# Fitting a helical minibinder to a PilZ domain

The site on this PilZ domain-containing protein from Polyangiaceae poses a mixed chemical problem. A stretch rich in alanine and proline offers little but small nonpolar groups and backbone, while the strands beside it carry long, charged side chains. An 86-residue helical minibinder has to meet both surfaces at once.

Target sequence: MPHMRLQKGGSADLVALDGDRVSLRSTEAFAPGAPLAGNLETSSLVRVKVHRCRRQGDAFLVEGRLVDATRRLREELSALLAPSGDDGSNEPAS

Starting binder: SGEEKLKFLKRLLHAFSEYYEERIGKLSGKGRERLLKKLNRIASEFQRILDKGPEYIDKFTEEQYEKFRKEFQELNKEIEEEEEEE

Computed backbone of the complex, before any changes:
């Protein structure tokens, strides 16, 4: 899962991307409507407008939409989330 | 457990309240006071639920939480509208 360092502190892992819809597992809580911003290990900036935040295990599940994402960023995230390129033996549509 | 869930919900409420208080505080018009009162009402209702303790919170449903999420979402829309007018 792509790991991000959050700009306001803590970290998150990108769990799912479906179009512009994203789910993240975050060490920090985010309010509905709040911006979430973080940098991938590649330094690429990921910005999300938060819609929902709830507890999931020992972290927060944050759901929202990508904001100001370029085509290149969306492709980068999709590639990082894709299965390792097997012949589809482990390739769920996510 | 209800105690773990309570800890997380307290963190959620704290994070939500801090975010909206800061954002509303940047408003310069009459809407600031009104929106702070609305925030305080929502947060107080949520805090009252948390104050019932871990046994109650263990049974606190996702549907009950969704009610508060929607109230915060509506507050967010009102804040956005006020920001556009300023």
């Amino acid at each position: 899962m792509p790991h991000m360092r959050l700009q306001k502190g803590g970290s998150a892992d990108l769990v799912a991307l479906d179009g512009d819809r994203v789910s993240l597992r975050s060490t920090e809580a985010f309010a509905p409507g709040a911006p979430l911003a973080g940098n991938l290990e590649t330094s690429s900036l990921v910005r999300v407008k938060v819609h929902r935040c709830r507890r999931q295990g020992d972290a927060f599940l944050v759901e929202g939409r990508l904001v100001d994402a370029t085509r290149r960023l969306r492709e980068e995230l999709s590639a990082l989330l894709a299965p390792s390129g097997d012949d589809g033996s482990n390739e769920p549509a996510s | 457990s209800g105690e773990e869930k309570l800890k997380f919900l307290k963190r959620l409420l704290h994070a939500f309240s801090e975010y909206y208080e800061e954002r509303i505080g940047k408003l310069s018009g009459k809407g600031r006071e009104r929106l702070l009162k609305k925030l305080n009402r929502i947060a107080s209702e949520f805090q009252r639920i948390l104050d019932k303790g871990p046994e109650y919170i263990d049974k606190f449903t996702e549907e009950q939480y969704e009610k508060f999420r929607k109230e915060f979402q509506e507050l967010n829309k009102e804040i956005e509208e006020e920001e556009e007018e300023e």

All structures and binding outcomes here come from computation, not from measurement. Each step makes one replacement in the template, meaning the best design so far, and is judged against it.

## The edge near target P32

Step 1 changes N to R at position 76, in binder helix 4, where the asparagine only grazes the target's P32 and G33. Predicted affinity falls, and the template keeps N76. The arginine rests against P32 but brings its positive charge near target K49, and binder F16 loses contact with target C53. Repulsion probably outweighs the added packing.

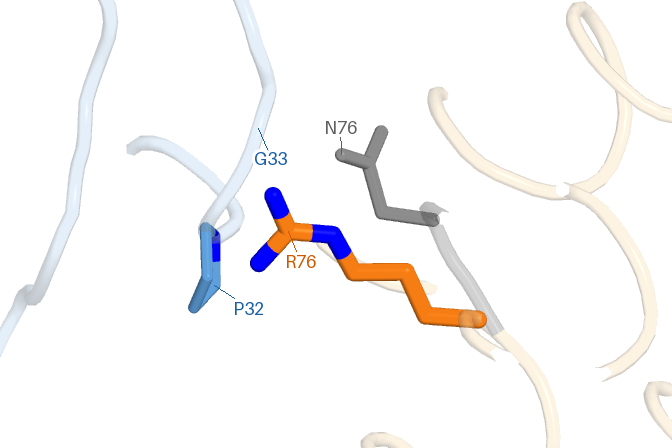
N to R at position 76 beside target P32 and G33, with the old side chain gray, the new one orange and target residues blue. The close-ups each come from a single predicted structure, whose polar contacts are dashed; the text counts only contacts that most of the models share.

## The patch around target F60

Step 2 makes the replacement F to Y at position 8, in helix 1. The phenylalanine lies against the target's R55, D58, A59 and F60. The result is a large predicted gain, and Y8 enters the template. Tyrosine keeps those contacts and adds a hydrogen bond to the backbone of target D58. In this template, the extra hydroxyl plausibly helps by securing a ring that already fits.

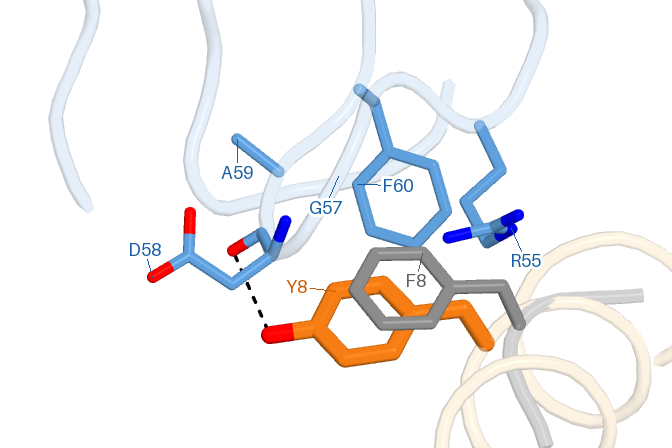
F to Y at position 8, with target R55, D58, A59 and F60.

## The alanine and proline stretch

Step 3 tries Y to V at position 20, where the helix 1 tyrosine touches target A31 and P32 and hydrogen-bonds to the P32 backbone. Predicted affinity falls sharply, so Y20 stays. The variant cannot be placed on the target with confidence. Valine may be too short to reach the surface that the ring covers.

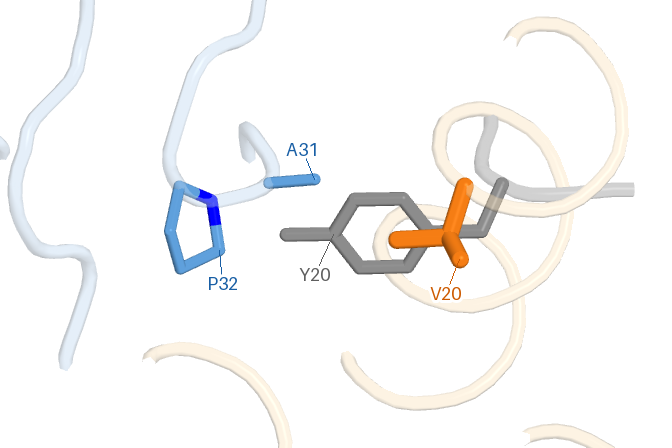
Y to V at position 20, with target A31 and P32.

One helical turn away, step 4 changes F to D at position 16. This ring nestles among the target's F30, A31, P32 and C53. A large predicted loss follows, and the template retains F16. No reliable bound arrangement emerges, but a likely cost is trading broad nonpolar contact for a small charged group that prefers water.

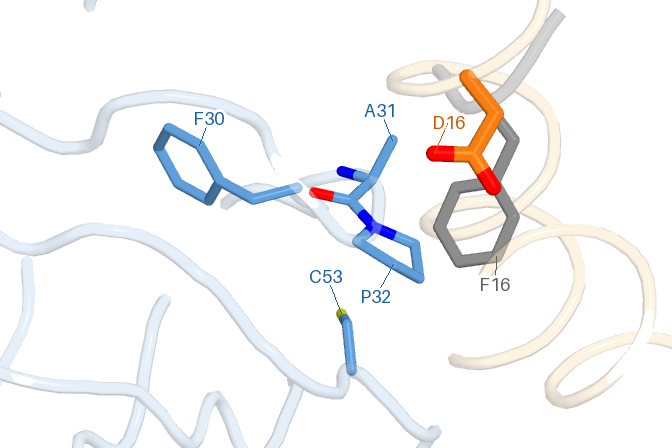
F to D at position 16, overlaid on the template's pose, with target F30, A31, P32 and C53.

## The margins of the interface

Step 5 introduces R to L at position 23, a helix 1 site that only brushes target G33. Predicted affinity falls steeply, and R23 is kept. The leucine finds no lasting partner on the target, and the salt bridge between binder R11 and target E28 disappears. The effect may be indirect, since the local contacts do not explain its size.

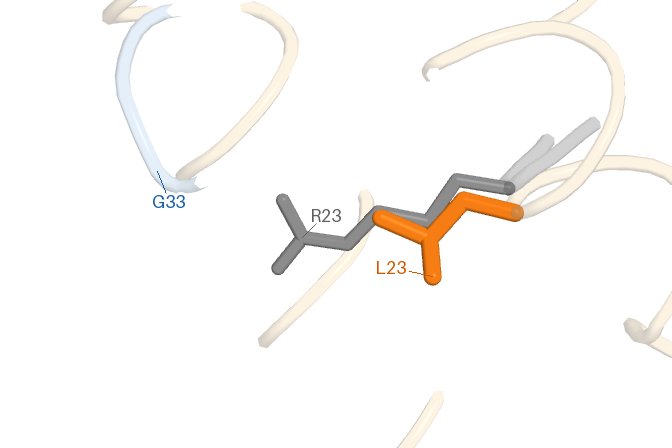
R to L at position 23, near target G33.

Step 6 changes D to E at position 58 of the binder, in helix 3, where the aspartate has no persistent contact with the target. Predicted affinity rises, and E58 is carried forward. The glutamate makes no such contact either, so the interface offers no explanation. Glutamate generally suits helices better than aspartate does, which might steady the binder's fold.

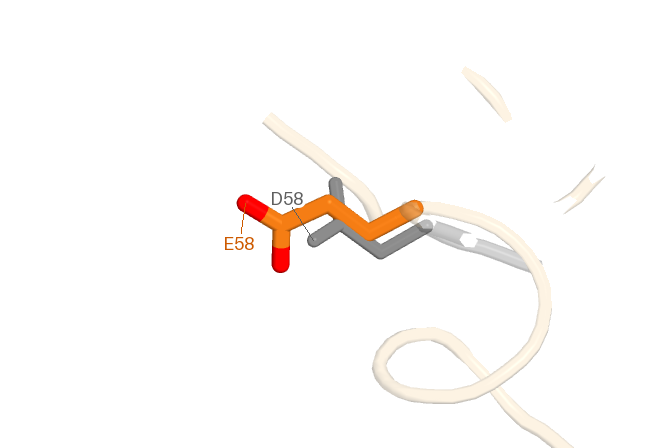
D to E at binder position 58, with no target residue near enough to draw.

## The binding face of helix 1

Step 7 tests Y to E at position 8, where the tyrosine covers target R55, D58, A59 and F60 and bonds to the D58 backbone. This brings a predicted loss, leaving Y8 in place. Glutamate forms a salt bridge with R55 but gives up the backbone bond and the A59 contact, while binder L12 parts from target C53 and R54. The new charge pair apparently fails to repay those combined losses.

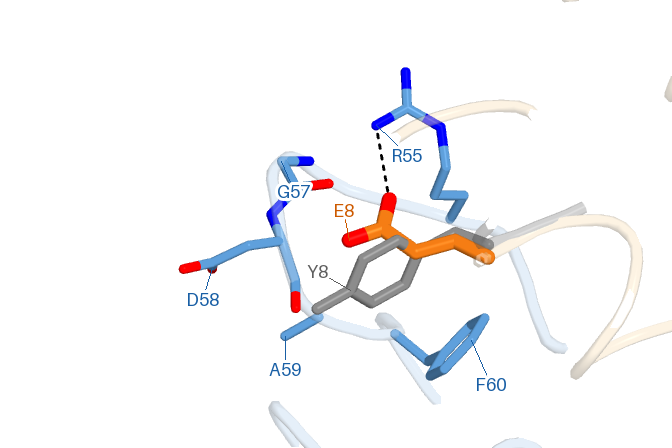
Y to E at position 8, with target R55, D58, A59 and F60.

In step 8 the replacement is Y to N at position 19. The tyrosine spans target A31, G33, A34 and P35, with a hydrogen bond to the G33 backbone. The predicted loss is large, and Y19 remains. The variant's placement is uncertain. Asparagine can form hydrogen bonds, but probably cannot cover this shallow surface as a ring does.

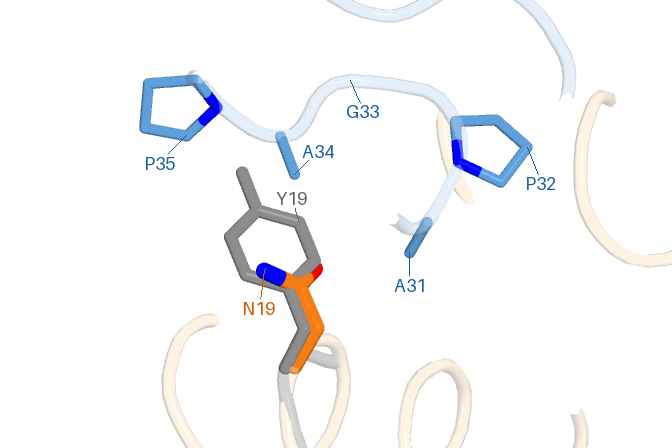
Y to N at position 19, overlaid on the template's pose, with target A31 through P35.

Step 9 changes L to M at position 12, whose leucine sits against target A29, C53, R54 and F60. Predicted affinity falls, and the template is unchanged. Methionine touches the same residues, so the contacts do not account for the difference, although its greater flexibility could carry a cost.

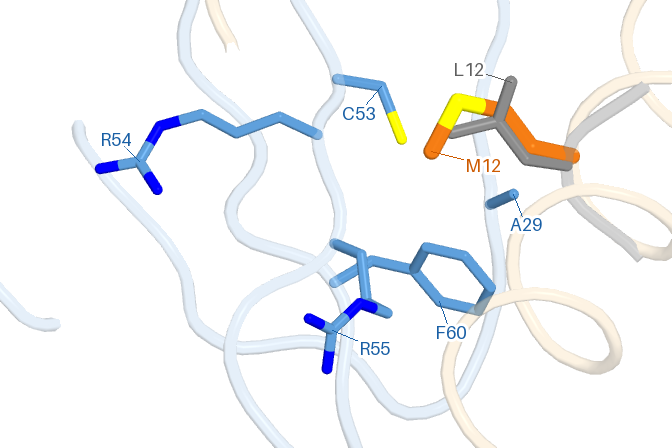
L to M at position 12, with target A29, C53, R54, R55 and F60.

## Helix 4 opposite target R52

Step 10 makes the replacement R to E at position 69. The binder's arginine lies alongside target R52, putting two positive charges close together. Predicted affinity rises, and E69 joins the template. Glutamate keeps the packing, forms a salt bridge with R52 and hydrogen-bonds to the backbone of target C53. Nearby, binder Y65 gains packing against C53, and binder Q73 meets target P32 and the H51 backbone. Either relief of repulsion or the new bonds could be responsible.

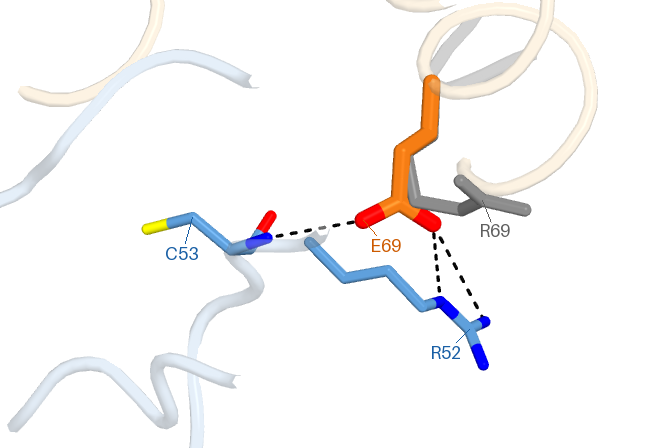
R to E at position 69, with target R52 and C53.

Step 11 follows with E to V at position 69, removing the carboxylate that engages target R52 and C53. Predicted affinity is about the same, and E69 stays. Valine only skims target P32, R52 and C53. Elsewhere, binder N76 leaves P32, and the charge of binder K5 no longer sits near target R55. Because a neutral residue does about as well, the gain in step 10 probably owes more to removing arginine than to adding a salt bridge.

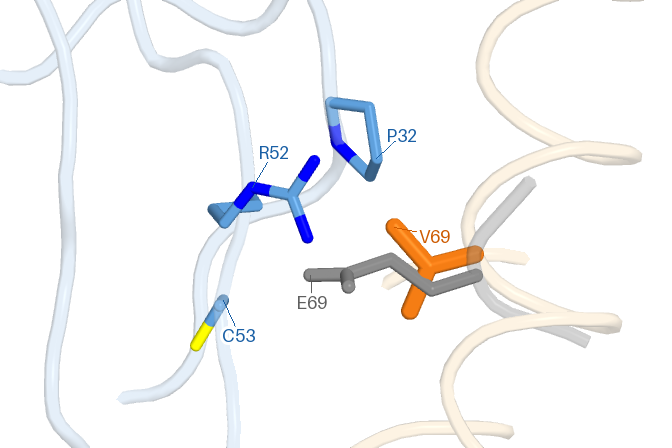
E to V at position 69, with target P32, R52 and C53.

## Helix 1 between target P32 and F60

Step 12 repeats Y to V at position 20, now in a template carrying E58 and E69. The tyrosine contacts target A31 and bonds to the P32 backbone. The outcome is a predicted loss, milder than in step 3, and Y20 is retained. Valine makes no sustained target contact, and binder N76 loses its hold on P32. This supports the idea that position 20 needs reach.

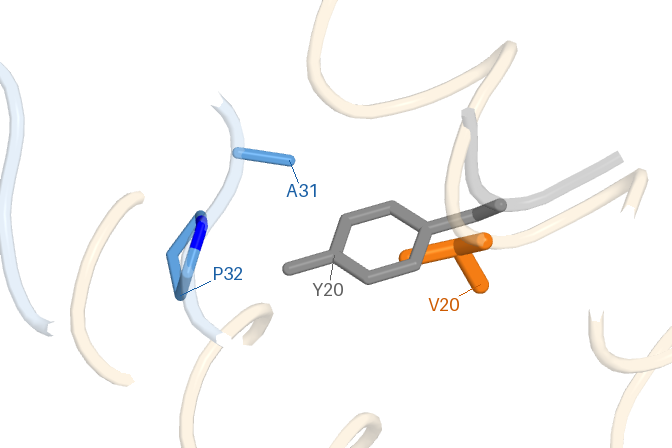
Y to V at position 20, beside target A31 and P32.

Step 13 changes Y to N at position 8, taking away the ring that meets target R55, D58, A59 and F60 and its bond to the D58 backbone. Predicted affinity hardly moves, and the template keeps Y8. Asparagine touches only R55 and F60, and binder L12 loses target C53. However, binder L9 now leans on R55, which may compensate.

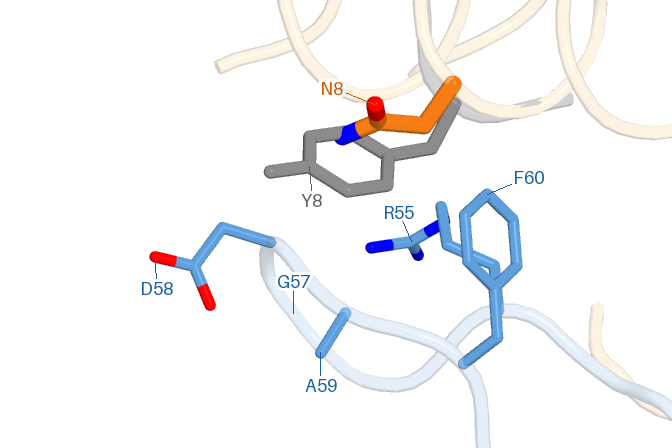
Y to N at position 8, with target R55, D58, A59 and F60.

Step 14 tries Y to D at position 8, starting from the same tyrosine contacts. There is no clear predicted gain or loss, so Y8 again remains. Aspartate touches target R55 and F60 and forms a salt bridge with R55. Binder L12 loses target C53, but the like-charge approach of binder K5 to R55 also goes, so better electrostatics may offset lost packing. Glutamate was tested in an earlier template, so its poorer showing could reflect either the side chain or its surroundings.

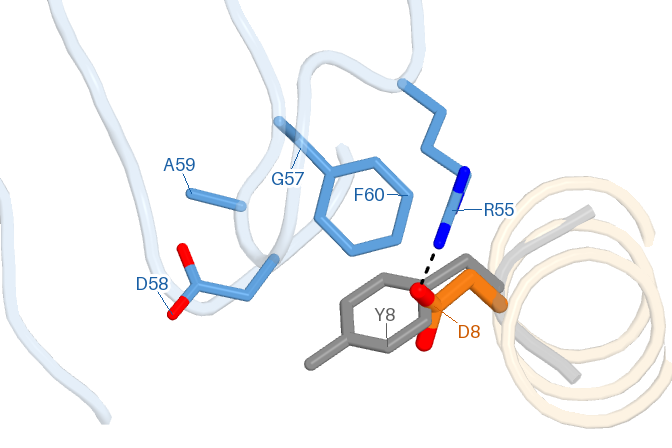
Y to D at position 8, with target R55, D58, A59 and F60.

Step 15 makes the replacement Y to F at position 20, deleting the hydroxyl from a residue that touches target A31 and bonds to the P32 backbone. Predicted affinity holds roughly level, and Y20 stays. Phenylalanine lies against both A31 and P32 without the hydrogen bond. Taken with the valine results, this suggests that the ring matters more than its hydroxyl.

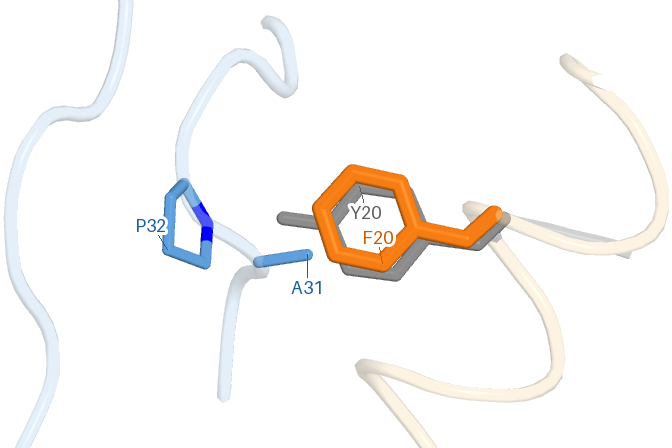
Y to F at position 20, with target A31 and P32.

Step 16 revisits L to M at position 12, where leucine still contacts target A29, C53, R54 and F60. This time predicted affinity is essentially unchanged, and L12 is kept. Methionine preserves those contacts and also reaches target R55, perhaps balancing whatever it cost in step 9.

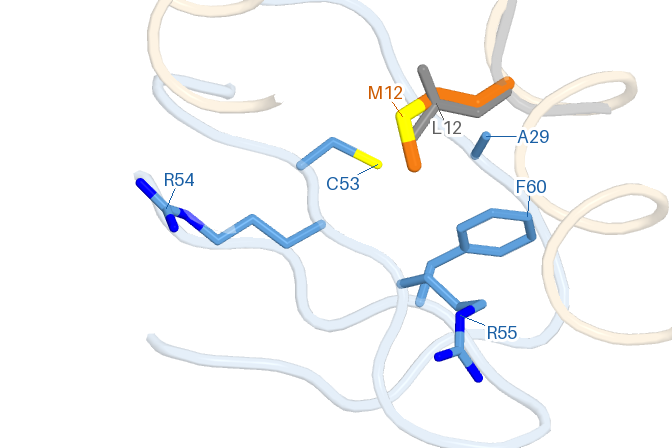
L to M at position 12, among target A29, C53, R54, R55 and F60.

## The whole interface

The best design combines F to Y at position 8, D to E at position 58 and R to E at position 69. It shows a large predicted gain over the start, and its interface is modelled with confidence.

Final binder: SGEEKLKYLKRLLHAFSEYYEERIGKLSGKGRERLLKKLNRIASEFQRILDKGPEYIEKFTEEQYEKFEKEFQELNKEIEEEEEEE

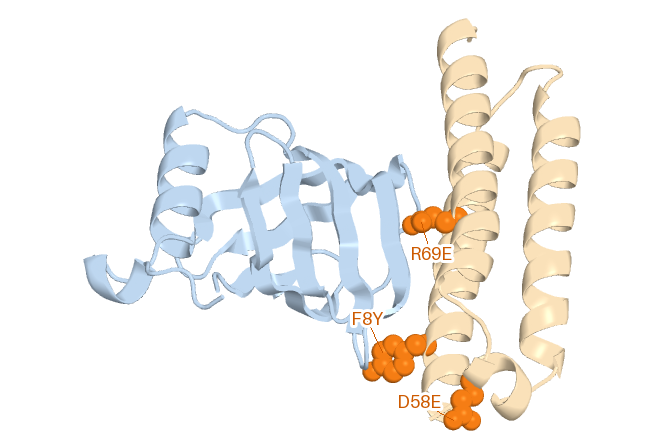
The final complex, with the target pale blue, the binder pale orange and side chains that differ from the start as orange spheres.

The predictions favor aromatic residues at binder positions 16, 19 and 20, covering the target from F30 to P35. Either tyrosine or phenylalanine serves at position 20. Leucine suits position 12, where methionine at best matches it. At position 8, tyrosine is favored over phenylalanine and glutamate, although asparagine and aspartate do about as well in the final template. Arginine at position 23 and glutamate at position 58 are also preferred, for reasons that direct contacts leave unclear.

On helix 4, the predictions favor glutamate or valine over arginine at position 69, with binder E66 and E80 pairing with target R52 and K49 in the final model. They argue against placing positive charges at positions 69 and 76, near those basic residues, and against swapping the rings at positions 16, 19 and 20 for short side chains.